# A helical minibinder against a Penicillium DUF1772 protein

We begin with a 92-residue minibinder that lays its third helix across a largely hydrophobic, helical face of its target, a DUF1772-domain-containing protein from Penicillium.

Here is the target: MNSYVLTQVVAISSSFWLSGEIFTYSWGAVPAVLVATPTSQHLAATQWAAFYHKGHSLGPPFAILGAGSFIWLAMKSHSLLYWGAAILNIGIVPWTLLFMLQTNSSIFEVANMKDSSETPVHDETQLAPLLNRWASLNTIRSFFPFAGGVLGLLAALR

And here is the starting design: NKDIEEAGEALQEAVEEAAEKIENGEDPEEELRKGLRKFKKAAKKARKSASDGEITELANLIMGLILKIVALVVKAPDPDQVVRVAGEVFAE

Along binder helix 3, Ile55, Ala59, Ile62, Met63, Ile66 and Val73 cover a strip running from the target's Phe99 and Trp95 to its Leu151. At one end, the binder's loop residue Asp52 makes a backbone hydrogen bond to target Arg133. At the other, binder helix 4 meets target Leu80 and Leu81.

Every structure and effect here comes from prediction, and none is measured. We compare each trial with the baseline, meaning the best design up to that point.

## The middle of helix 3

With Arg47Trp and Ala59Leu, our first trial, the binder is predicted to bind much less tightly. In the baseline, binder Arg47 on helix 2 grazes target Leu98, and binder Ala59 rests on target Trp95. The variant has no reliable placement, and we cannot separate the two replacements.

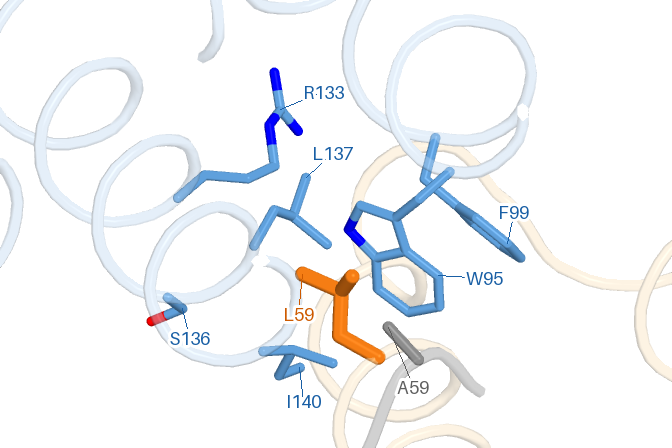
Ala59Leu is laid onto the baseline pose near target Trp95, Leu137 and Ile140, with the old side chain gray, the new one orange and target residues blue. Only one of the repeated predictions is pictured each time, with dashes for its possible hydrogen bonds; the text follows the consensus of the predictions, so the two can differ.

The next trial is Ala59Phe alone, and the computed verdict is strongly destabilizing for binding. Where a methyl group meets target Trp95 we now have a whole ring, and no convincing complex emerges. The likely reading is that the helix lies too close to the target here to admit bulk.

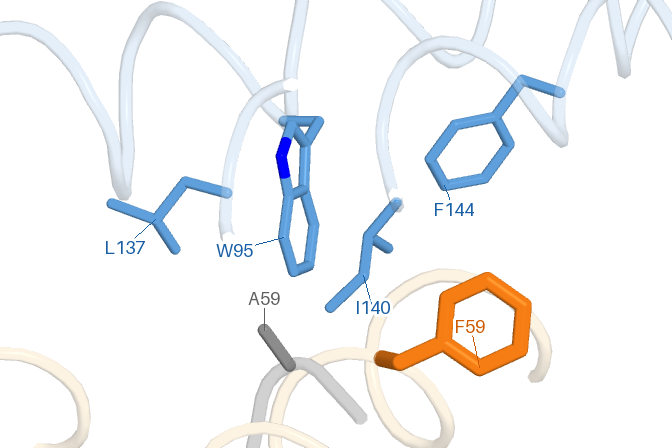
Ala59Phe is shown with target Trp95, Leu137, Ile140 and Phe144.

## Along helix 3 and its leading loop

Adding Val74Ala should make binding tighter, according to the prediction. Valine, late in helix 3, only brushes target Leu154, whereas alanine packs against it, and binder Val70 gains a contact with target Val150. A smaller side chain may let this end of the helix settle closer. This becomes our baseline.

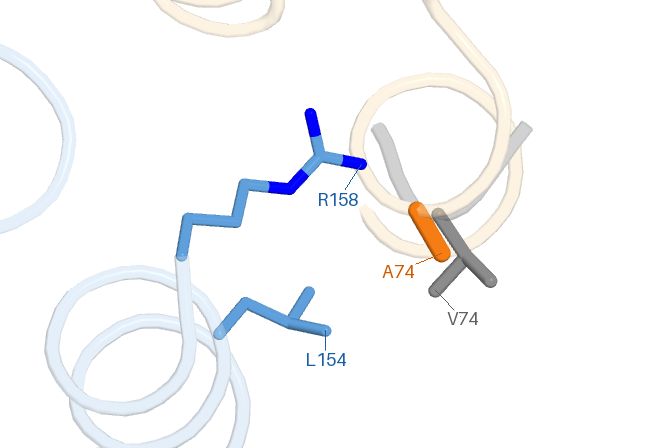
Val74Ala is shown with target Leu154 and Arg158.

With Gly53Asp, Ala59Gly and Met63Leu, the modelled binder holds the target much more tightly. Binder Gly53, in the loop, has no steady partner, but aspartate offers a negative charge and forms a salt bridge with target Arg133. Binder Gly59 gives up alanine's packing and just skims target Trp95, Phe99 and Ile140. Binder Leu63 keeps methionine's contacts with target Ile140 and Phe143, though not Phe144.

Meanwhile, binder Arg47 gains a hydrogen bond to the backbone of target Leu98 and leans on target Phe99. The charge pair and an easier fit may both help, but no replacement is isolated. We carry all three forward.

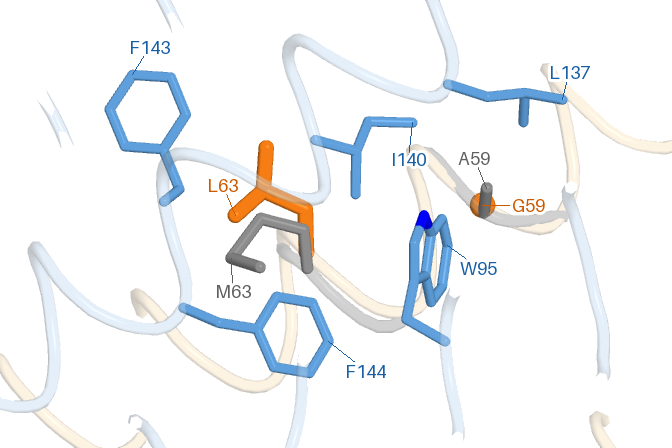
Met63Leu and Ala59Gly appear with target Trp95, Ile140, Phe143 and Phe144.

For Gly59Phe, Leu63Phe and Val73Phe together, the computed verdict is a severe loss of binding. In the baseline, these positions face target Trp95, Ile140 and Phe143 and, farther along, Leu81 and Leu151. With three added rings, the binder cannot be placed with confidence. Crowding would fit the Ala59Phe result, though we cannot judge the other two rings separately.

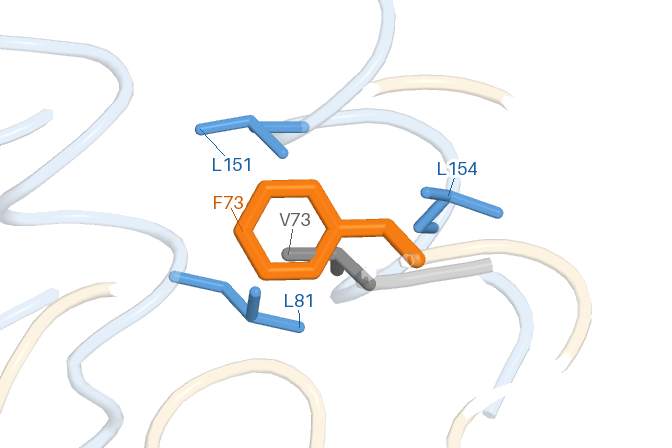
Val73Phe is laid onto the baseline pose beside target Leu81, Leu151 and Leu154.

Adding Asp52Gln, Ile66Trp and Val73Arg is expected to make binding far weaker. Beforehand, binder Asp52 has its backbone bond to target Arg133, binder Ile66 sits against target Leu88 and Phe144, and binder Val73 against target Leu81 and Leu151. Afterward, there is no trustworthy arrangement to inspect. Either a bulky indole or a charge among leucines could plausibly disrupt the fit.

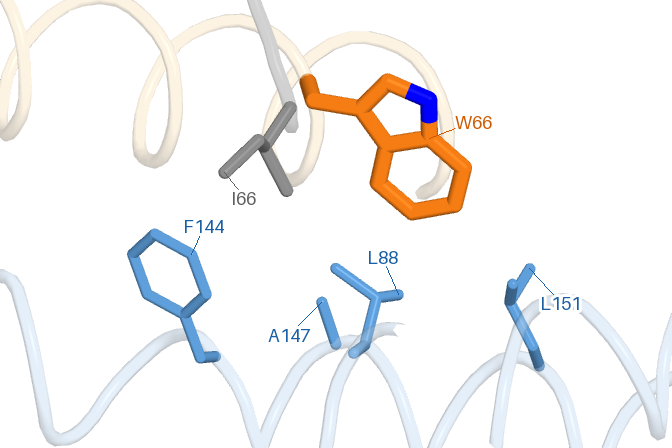
Ile66Trp is laid onto the baseline pose beside target Leu88, Phe144, Ala147 and Leu151.

## Helix 4 and the margins of the interface

With Leu63Thr and Val83Met, predicted binding is much looser. Threonine, shorter and more polar than leucine, keeps target Phe143 but loses Ile140. Methionine on helix 4 retains valine's contacts with target Leu80 and Leu81 and adds Leu151. Elsewhere, binder Arg47 loses its hydrogen bond, and binder Ile55 and Leu58 come away from target Leu137 and Phe99, respectively. So a local gain can accompany losses well across the interface.

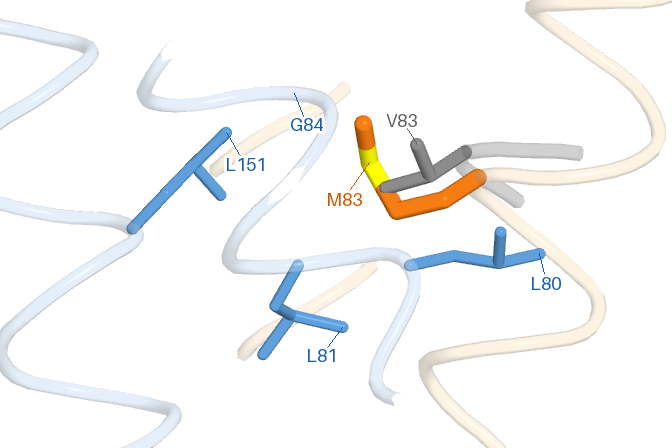
Val83Met is shown with target Leu80, Leu81, Gly84 and Leu151.

For Asp52Leu, the computed verdict is roughly neutral for binding. Leucine adds packing against target Gln102, and the backbone hydrogen bond to target Arg133 survives, presumably because it does not need the aspartate side chain. We keep the baseline.

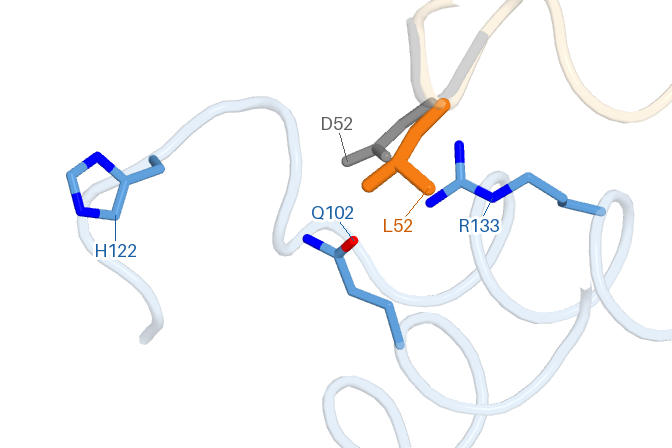
Asp52Leu is shown with target Gln102, His122 and Arg133.

Adding Asn60Ala, Asp80Glu and Val83Leu should, by prediction, weaken binding greatly. In the baseline, binder Asn60 grazes target Ile140. Binder Asp80 hydrogen-bonds to the backbone of target Leu80 and Leu81, and binder Val83 packs against those same leucines. The variant finds no dependable position. Lengthening two side chains may spoil this close fit, but losing the asparagine could matter too.

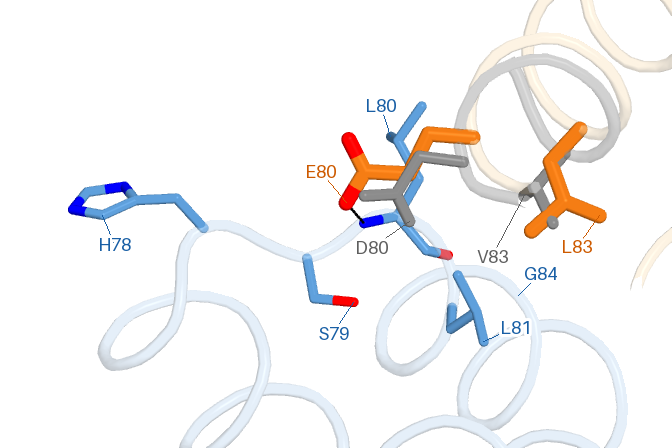
Asp80Glu and Val83Leu appear with target Ser79, Leu80 and Leu81.

With Asn60Ile alone, the binder is predicted to hold on much less tightly. At this helix 3 position, both the polar amide and its hydrophobic replacement make only glancing contact with target Ile140. The contacts do not explain the loss.

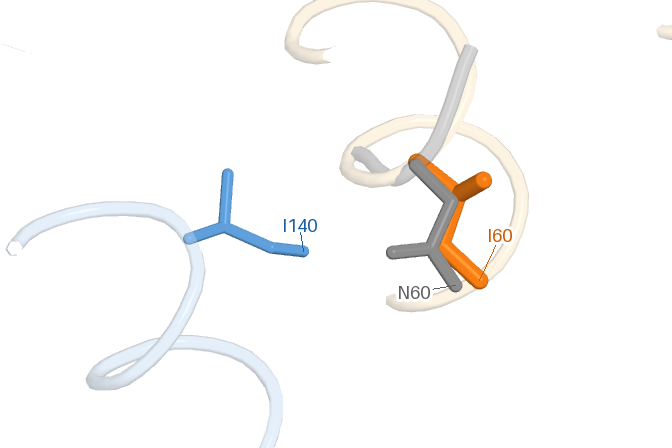
Asn60Ile is shown beside target Ile140.

For Val83Phe, the computed verdict is strongly destabilizing for binding. Valine fits against target Leu80 and Leu81, while phenylalanine leaves the binder's placement uncertain. We can infer that this spot has too little room for an aromatic ring.

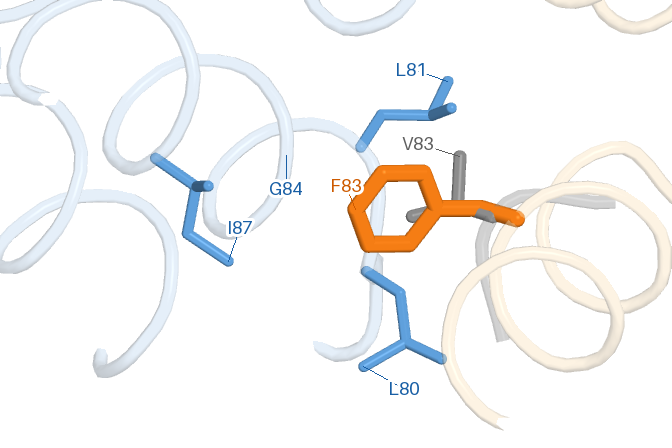
Val83Phe is shown with target Leu80, Leu81, Gly84 and Ile87.

## Around target Trp95, Phe99 and Arg133

Adding Ile62Tyr is expected to leave binding about the same. Tyrosine lies against target Trp95 and Phe99 just as isoleucine does, so these rings seem to accept either partner. Binder Ile55 gains contact with target Arg133, while binder Ala74 loses target Leu154. The baseline keeps isoleucine.

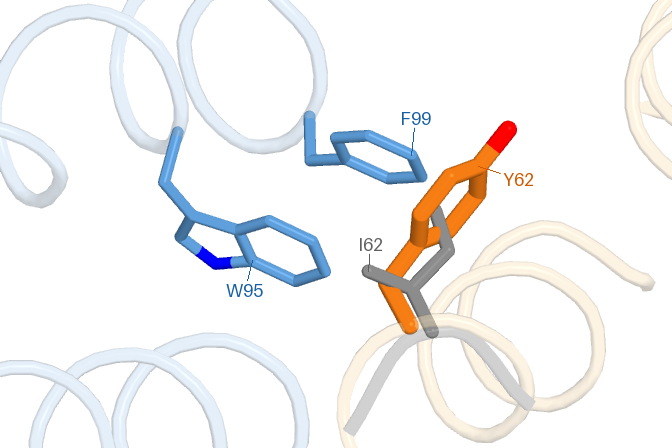
Ile62Tyr is shown with target Trp95 and Phe99.

With Ala43Phe and Thr56Val, the modelled binder binds more tightly. On helix 2, binder position 43 goes from no steady contact to a light touch on target Phe99. On helix 3, threonine only skims target Arg133, Ser136, Leu137 and Ile140, whereas valine packs against the first three. Exchanging a hydroxyl for a methyl may suit this partly hydrophobic patch, although we cannot assign credit.

Binder Ile55 also gains target Arg133. In exchange, binder Arg47 loses its hydrogen bond to target Leu98 and its packing on Phe99, and binder Asp52 loses its backbone bond. Both replacements join the baseline.

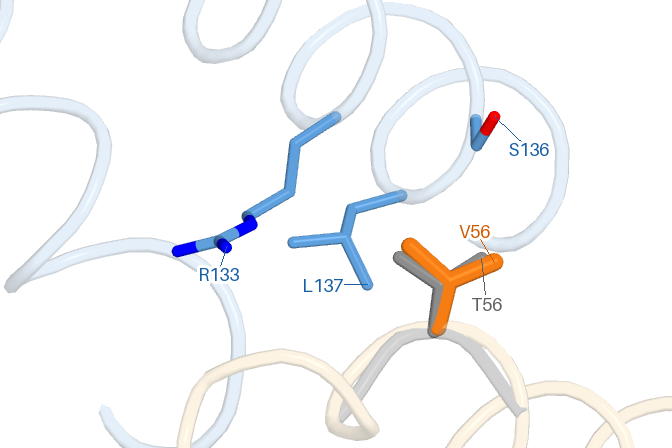
Thr56Val is shown with target Arg133, Ser136 and Leu137.

## Across helices 2, 3 and 4

For Arg47Tyr, Gly59Phe and Pro79Trp, the computed verdict is a large drop in binding. In the baseline, binder Arg47 brushes target Leu98, binder Gly59 skims the patch around target Trp95, and binder Pro79 rests on target Leu81. The variant yields no credible complex. Phenylalanine at 59 is again a suspect, though the other rings may contribute.

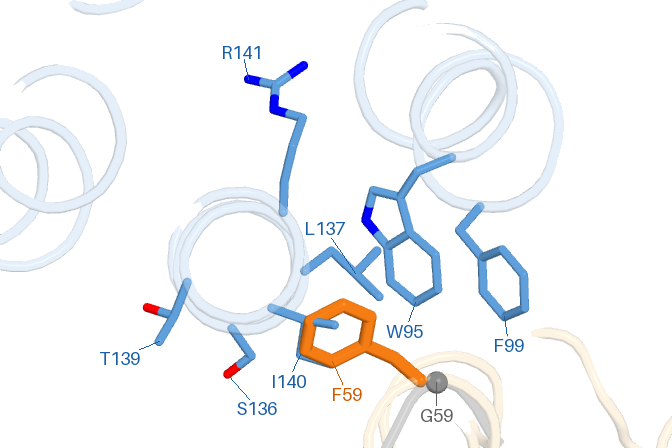
Gly59Phe is laid onto the baseline pose near target Trp95, Phe99, Leu137 and Ile140.

Adding Phe39Tyr and Val83Ile should make little difference to predicted binding. Binder position 39 has no steady target contact either way. Valine at 83 contacts target Leu80 in this baseline, and isoleucine reaches Leu81 as well, while binder Ile62 gains target Phe99. Isoleucine may be tolerated because it branches near the backbone, like valine. Neither replacement is carried forward.

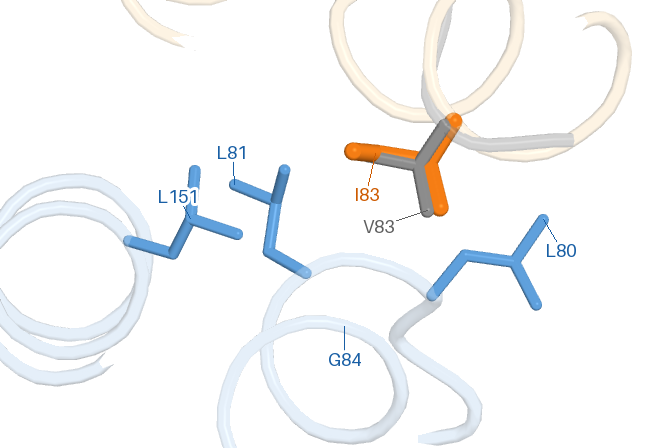
Val83Ile is shown with target Leu80, Leu81, Gly84 and Leu151.

## The interface as a whole

The best design of the series carries Ala43Phe, Gly53Asp, Thr56Val, Ala59Gly, Met63Leu and Val74Ala, and it is predicted to bind far more tightly than the start.

Here is its sequence: NKDIEEAGEALQEAVEEAAEKIENGEDPEEELRKGLRKFKKAFKKARKSASDDEIVELGNLILGLILKIVALVAKAPDPDQVVRVAGEVFAE

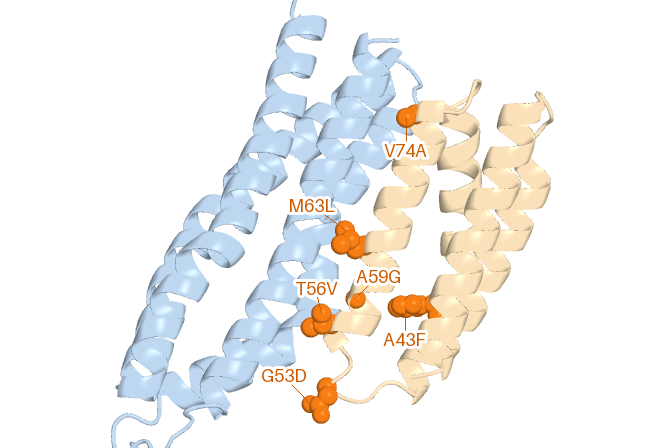
The final complex shows the target in pale blue and the binder in pale orange, with side chains that differ from the start as orange spheres.

So what does this target want? The predictions favor a stripe of medium-sized hydrophobic side chains on binder helix 3: Ile55, Val56, Leu58, Ile62, Leu63, Ile66, Val70 and Val73, with tyrosine also accepted at 62. They favor very small residues at binder positions 59 and 74.

They also favor an acidic anchor at each end. Binder Asp53 pairs with target Arg133, while binder Asp80 pairs with target Arg158 and hydrogen-bonds to target Ser79 and the backbone of Leu80 and Leu81. Binder Pro79, Val83 and Arg84 pack around those two leucines, with valine or isoleucine suiting position 83.

On the binder, the predictions argue most directly against phenylalanine at 59 or 83 and isoleucine at 60. Rings at 63, 66, 73 or 79, threonine at 63, arginine at 73 and glutamate at 80 deserve caution too, though we see them fare poorly only alongside other replacements.